Side-chain swaps in a minibinder for a bacterial phosphatase

The target is a bacterial protein-tyrosine-phosphatase.

Target sequence: MNKSPIRILFVCLGNICRSPLGEGIFKQLIREQGLEDRFVVDSAGTAGYHTGSLPDPGSRRAAQRRGYSIDDQRARQISSKDLEEFDYVIAMDRSNRRNIERLGKGTAKLLLLREFDPELRTEESDFDVPDPWSLGDDAFEETYMIIERSCRKLLHMLIDRHGLRIDRQN

Starting minibinder: QEKITKEEYEAELEKLYKAFLEAISFLLDALENYDDDDDETKEDIYEDIEENIGYMLKYVEETREEYEASQ

Modelled complex:
């Protein structure tokens, strides 16, 4: 009948600031499109500093300002097993990408999230989603906006590549 | 404000130190196996090491401050 769900893993260093927002935002976007059953969405960190922790309060506030919660998420560390189980692994910055590559090769497609940012300028060539940690709510808002617009383009690409039907019921 | 016990504080510190040592050991392996033909540079690895040092120091400071504030 339908193909198995597309498995997507968002990854940053600690899994408390950026990748929880990637997971949360992407879940909101697939909900808006009626595609929740077509995806499995998760997040992880390249390091284990925060294993078991809630997302950072700044990220939780950014989601709350948009009317949803990410408080059910708990930080975990990526393993080489994730590279076999996920179809797409989405790094928040180039350091994340390097650390994922250092785990070895798997079947997952490794992508850098901000390559999808339609506002990215070529002379800057900086595909990093900035880490807002300890920089206040303005930094979390900037990071949220970058992640959101990048995720919209990522989802559009995935819809096209995988031939997904879009639910028109708002 | 909930009181953090000394045992809980020490457990958190040891978790942070362990995560740090694992990250550094992983990066040192990357340096030891470094190949000049890779797209990655040694400076990339040095930057990742320095990033982990910064995070560890900041997480330890936050953990200490939370412990002290709970007393």
């Amino acid at each position: 009948m339908n193909k198995s769900p597309i498995r997507i893993l968002f990854v940053c260093l600690g899994n408390i600031c950026r990748s929880p927002l990637g997971e949360g935002i992407f879940k909101q976007l697939i909900r808006e499109q009626g595609l929740e059953d077509r995806f499995v969405v998760d997040s992880a960190g390249t390091a284990g500093y925060h294993t078991g922790s809630l997302p950072d309060p700044g990220s939780r506030r950014a989601a709350q300002r948009r009317g949803y919660s990410i408080d059910d998420q708990r930080a975990r560390q990526i393993s080489s097993k994730d590279l076999e189980e996920f179809d797409y692994v989405i790094a928040m910055d180039r350091s994340n990408r390097r650390n994922i590559e250092r785990l070895g090769k798997g079947t997952a497609k490794l992508l850098l999230l901000r390559e999808f940012d339609p506002e990215l300028r070529t002379e800057e060539s900086d595909f990093d989603v900035p880490d807002p940690w300890s920089l206040g709510d303005d930094a979390f808002e900037e990071t949220y906006m970058i992640i959101e617009r990048s995720c919209r383009k990522l989802l559009h690409m995935l819809i096209d590549r995988h031939g997904l039907r879009i639910d028109r019921q708002n | 404000q909930e009181k953090i016990t000394k045992e809980e504080y020490e457990a958190e510190l040891e978790k942070l130190y362990k995560a740090f040592l694992e990250a550094i050991s992983f990066l040192l392996d990357a340096l030891e196996n470094y190949d000049d033909d890779d797209d990655e540079t040694k400076e990339d690895i040095y930057e990742d090491i320095e990033e982990n040092i910064g995070y560890m120091l900041k997480y330890v400071e936050e953990t200490r401050e939370e412990y002290e504030a709970s007393q």

Every structure and binding outcome here comes from computation, not from lab measurement.

1. Does L16S/L27K/E62S qualify as an improvement? Result: It doesn't; predicted binding falls sharply. In the starting binder, L16 rests against target Y49, L27 lies against target R102, and E62 grazes target W133. The variant has no reliably modelled position on the target. Replacing the leucines with polar residues may remove useful packing, but no swap can be blamed individually.

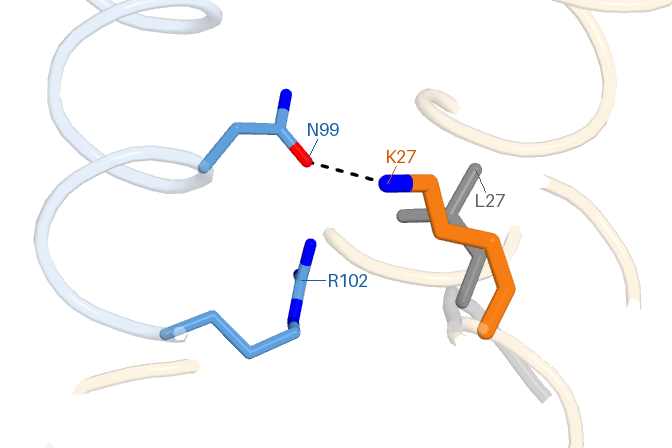
L27K beside target N99 and R102, with the old side chain gray, the new one orange and target residues blue. Dashes in these pictures mark polar contacts in a single prediction; the text follows the consensus of the predictions, so the two can differ.

2. How does N52H change engagement with the target? Result: Predicted engagement is about the same. Binder N52 hydrogen-bonds to target Y49. Histidine also bonds to Y49 and packs against it and target L13, so it seems an adequate stand-in. The starting design remains the running best.

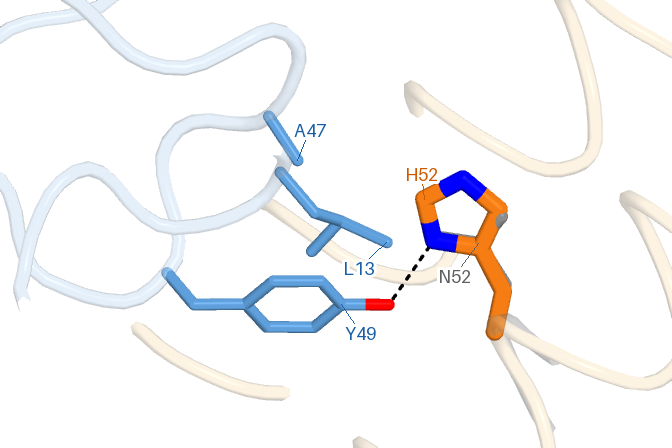
N52H with target L13, A47 and Y49.

3. Is A19Q/Y55H/E62D a gain, a loss or neutral? Result: A predicted loss. Binder Q19 keeps alanine's contacts with target G48 and Y49 and adds a hydrogen bond to the G48 backbone. Binder H55 still meets target L13 and W133 but lacks tyrosine's bond to target D131, while the shorter D62 loses touch with W133. The backbone hydrogen bond between binder N52 and Y49 also goes. The swaps' effects cannot be separated.

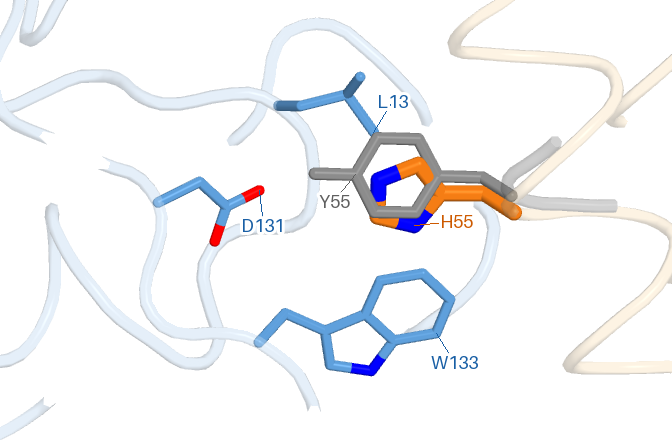
Y55H with target L13, D131 and W133.

4. Does binding get better or worse with D48L? Result: Much worse, by prediction. Binder D48 hydrogen-bonds to target S95 and forms salt bridges with target R98 and R102. Leucine can do neither, which probably explains why the variant finds no convincing fit.

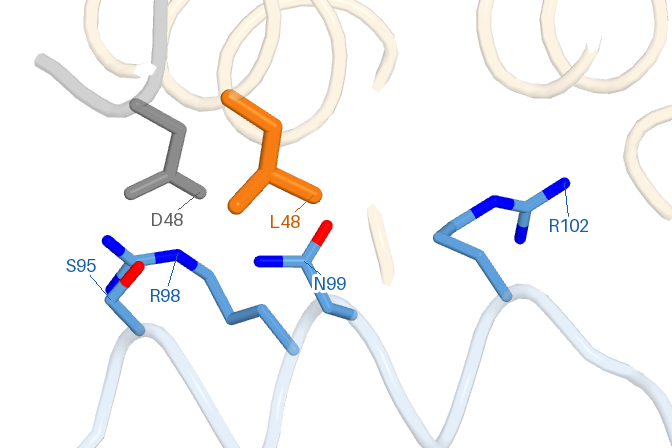
D48L with target S95, R98, N99 and R102.

5. Up, down or flat: where does L16A/E40V/D48E take binding? Result: Far down in the model, with no dependable complex. Alanine trims the binder leucine touching target Y49, and valine removes the loop charge that pairs with target R102. Glutamate keeps the charge of D48 but reaches farther, perhaps fitting poorly. Any of these could contribute.

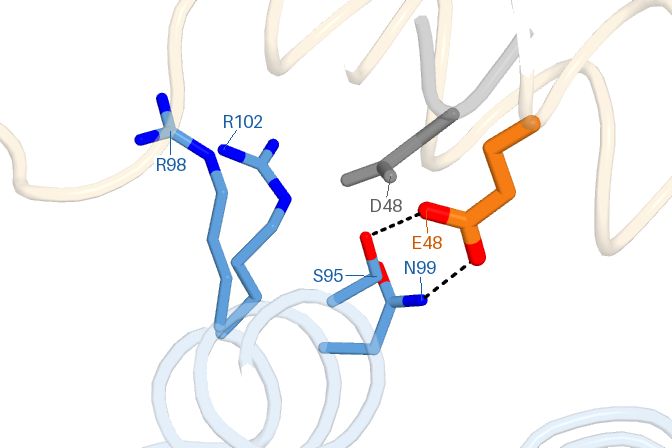
D48E with target S95, R98, N99 and R102.

6. Is F20I likely to hurt the interaction? Result: Yes, it is predicted to hurt badly. Both side chains contact target Y49, although binder N52 loses its backbone hydrogen bond to that residue. The contacts alone don't explain so large a drop; a flat aromatic ring may suit Y49 better than a branched side chain does.

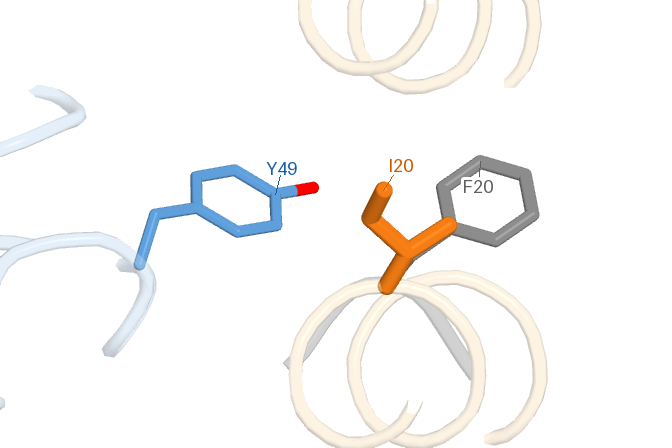
F20I with target Y49.

7. Does D48T/K58E/E62Q qualify as an improvement? Result: It doesn't; computed binding drops steeply. Binder T48 hydrogen-bonds to target R102 but gives up aspartate's salt bridges and its bond to target S95. Binder E58 and Q62 both lie against target W133. Elsewhere, binder E51 leaves target L13 and D93, and binder N52 loses its backbone bond. The missing charge at 48 is a plausible cause, given D48L, but is not isolated here.

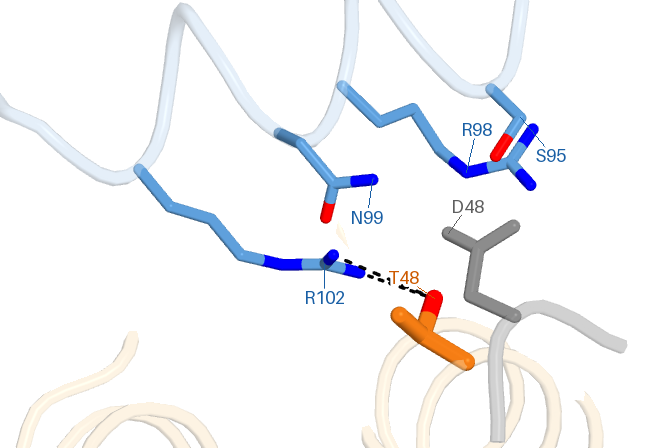
D48T with target S95, R98, N99 and R102.

8. How does D44R change engagement? Result: It greatly weakens predicted engagement. Binder D44 forms a salt bridge with target R98. Arginine puts positive charge opposite positive charge, and that repulsion may be why the variant cannot be placed with confidence.

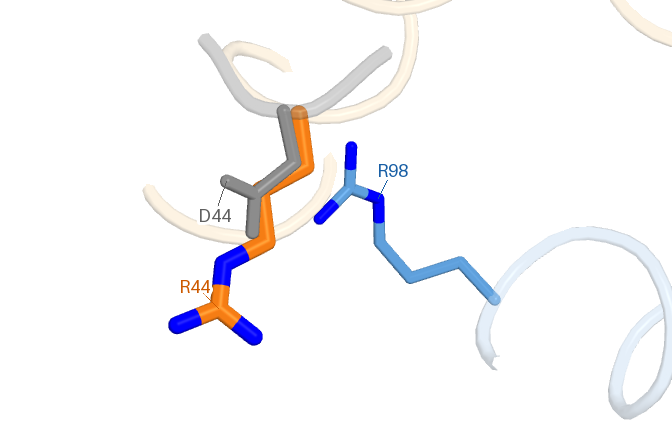
D44R with target R98.

9. Is E62L a gain, a loss or neutral? Result: A large predicted gain. Where glutamate only brushes target W133, leucine packs against it, and a nonpolar side chain plausibly suits that broad ring better. The neighbours adjust too: binder Y55 takes over from Y59 in hydrogen-bonding to target H50, and Y59 reaches target I16. Binder N52 loses its backbone bond, so that bond appears dispensable. This variant becomes the running best.

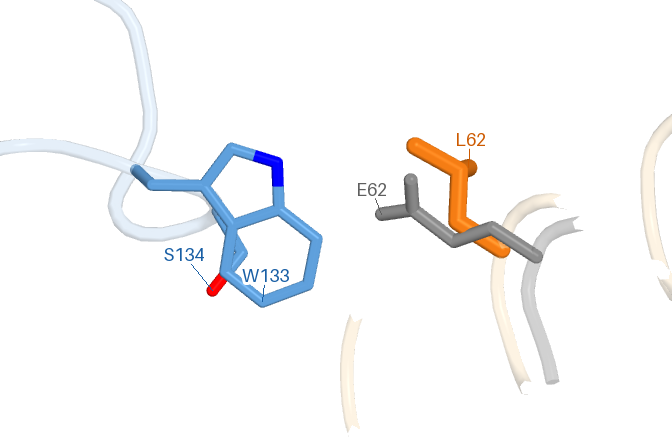
E62L with target W133 and S134.

10. Does binding get better or worse with E12R/E47N/Y55P? Result: Far worse, in the prediction. Binder position 12 makes no lasting contact either way, and N47 loses glutamate's salt bridge to target R98. Binder P55 keeps target L13 but gives up tyrosine's contacts with target Y49 and H50. Proline may also distort the second helix, though its share of the damage is unknown.

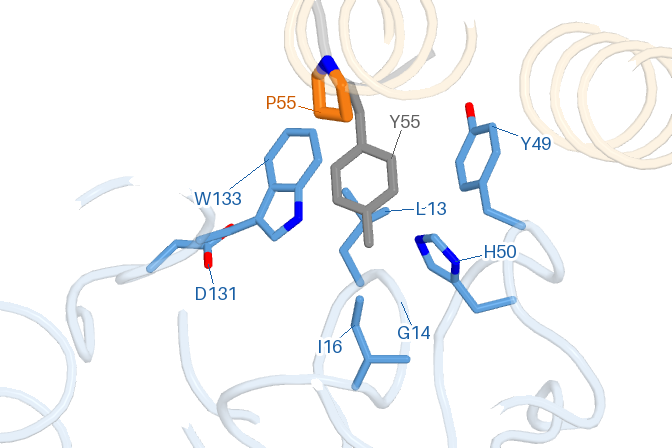
Y55P with target L13, G14, I16, Y49, H50, D131 and W133.

11. Up, down or flat: where does K15R take binding? Result: Sharply down, as modelled. Binder K15 touches target H50 and hydrogen-bonds to the backbone of target T51. Arginine keeps the charge but holds no stable contact, while binder Y55 picks up target W133. The bulkier tip may be hard to accommodate, but the contacts leave the size of the drop unexplained.

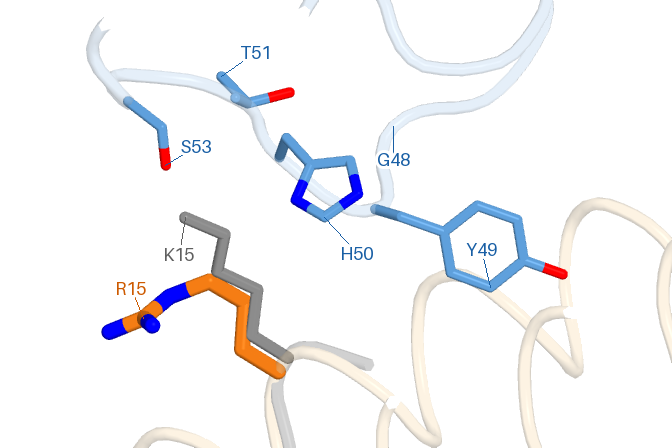
K15R with target G48, Y49, H50, T51 and S53.

12. Is F20M/E40F/Y59K likely to hurt the interaction? Result: Yes, the expected harm is large. Binder M20 hardly reaches target Y49, and F40 trades a salt bridge with target R102 for packing against target R98. Binder K59 keeps target H50 but loses tyrosine's contacts with target I16 and W133. The salt bridge from binder E47 also goes. Lost aromatic packing and lost charge pairing could both matter.

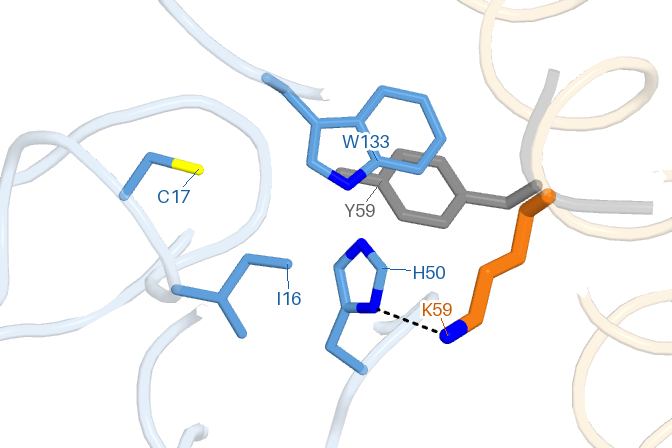
Y59K with target I16, C17, H50 and W133.

13. Does K15Q/D48N/Y55M qualify as an improvement? Result: It doesn't; predicted binding is far lower, and no trustworthy arrangement emerges. The binder loses the lysine that reaches target T51, the charge that pairs with target R98 and R102, and the tyrosine that bonds to target H50. Neutralizing D48 is again a suspect, though not the only one.

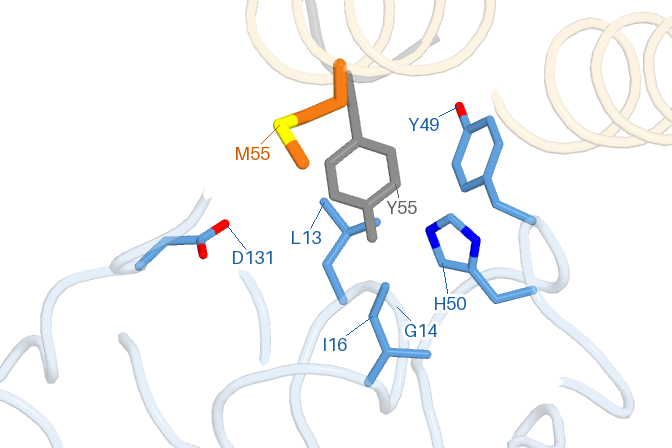
Y55M, laid onto the earlier design's pose, with target L13, G14, I16, Y49, H50 and D131.

14. How does L16I/E40D/E51I change engagement? Result: It strengthens predicted engagement. Binder I16 touches target Y49 more lightly than leucine does, and D40 keeps the salt bridge to target R102. Binder I51 only skims target L13 and S95, losing a hydrogen bond to S95 but removing a negative charge near target D93. Binder K58 gains hydrogen bonds to target S134 and the W133 backbone, while binder K15 loses its contacts. Relief of repulsion may help, but no swap is tested alone. All three join the running best.

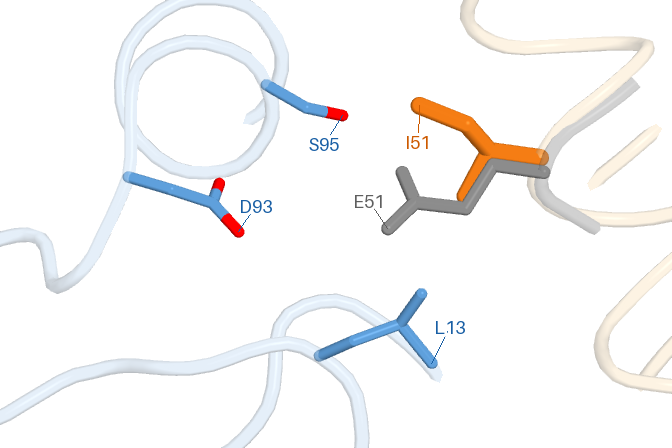
E51I with target L13, D93 and S95.

15. Is M56K/K58M/Y59L a gain, a loss or neutral? Result: A large predicted loss. Binder K56 loses methionine's faint contact with target Y49. Binder M58 and L59 preserve the packing, but their side chains cannot supply the hydrogen bonds to target W133, S134 and H50. The salt bridge from binder D40 also disappears. Together, these changes suggest that packing alone is not enough here.

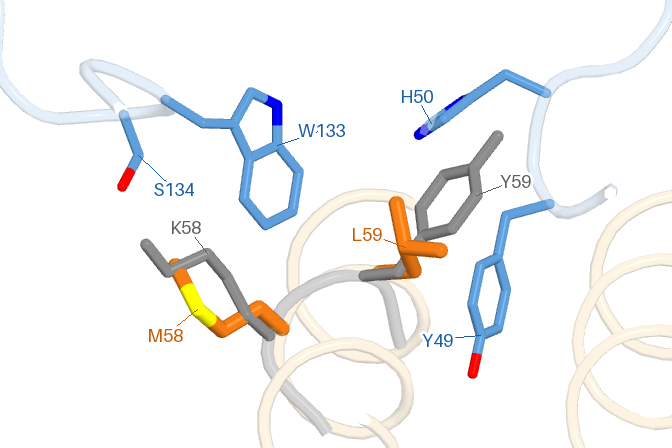
Y59L and K58M with target Y49, H50, W133 and S134.

The best design overall carries L16I/E40D/E51I/E62L and is predicted to bind far better than the start.

Final sequence: QEKITKEEYEAELEKIYKAFLEAISFLLDALENYDDDDDDTKEDIYEDIEINIGYMLKYVELTREEYEASQ

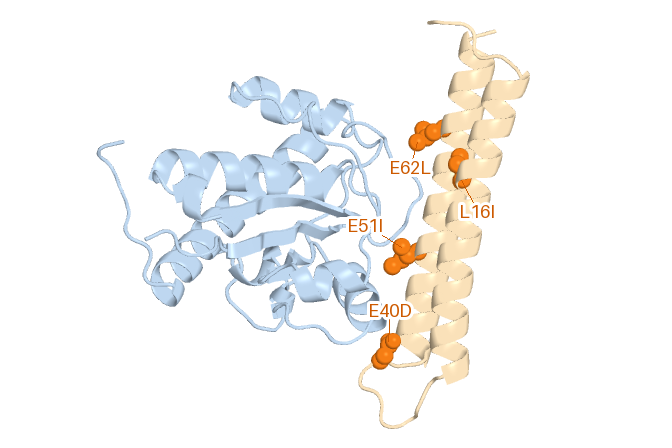
The final complex, with the target pale blue, the binder pale orange and side chains that differ from the start as orange spheres.

What does this target want from a binder? The predictions favor acidic side chains at binder positions 40, 44, 47 and 48, facing target R98 and R102, with the clearest evidence for D44 and D48. Binder F26 and L27 add packing against R102.

Around target Y49, H50 and W133, they favor aromatic binder residues at 20, 55 and 59, hydrogen-bonding side chains at 52 and 58, and leucine at 62. Support for 55, 58 and 59 comes from combined swaps, as does the case for an uncharged residue at binder position 51, near target D93.

The predictions argue against neutralizing or reversing the binder's acidic patch, replacing its contacting aromatic rings, or putting arginine at 15. Less certainly, they also discourage a small side chain at binder position 16.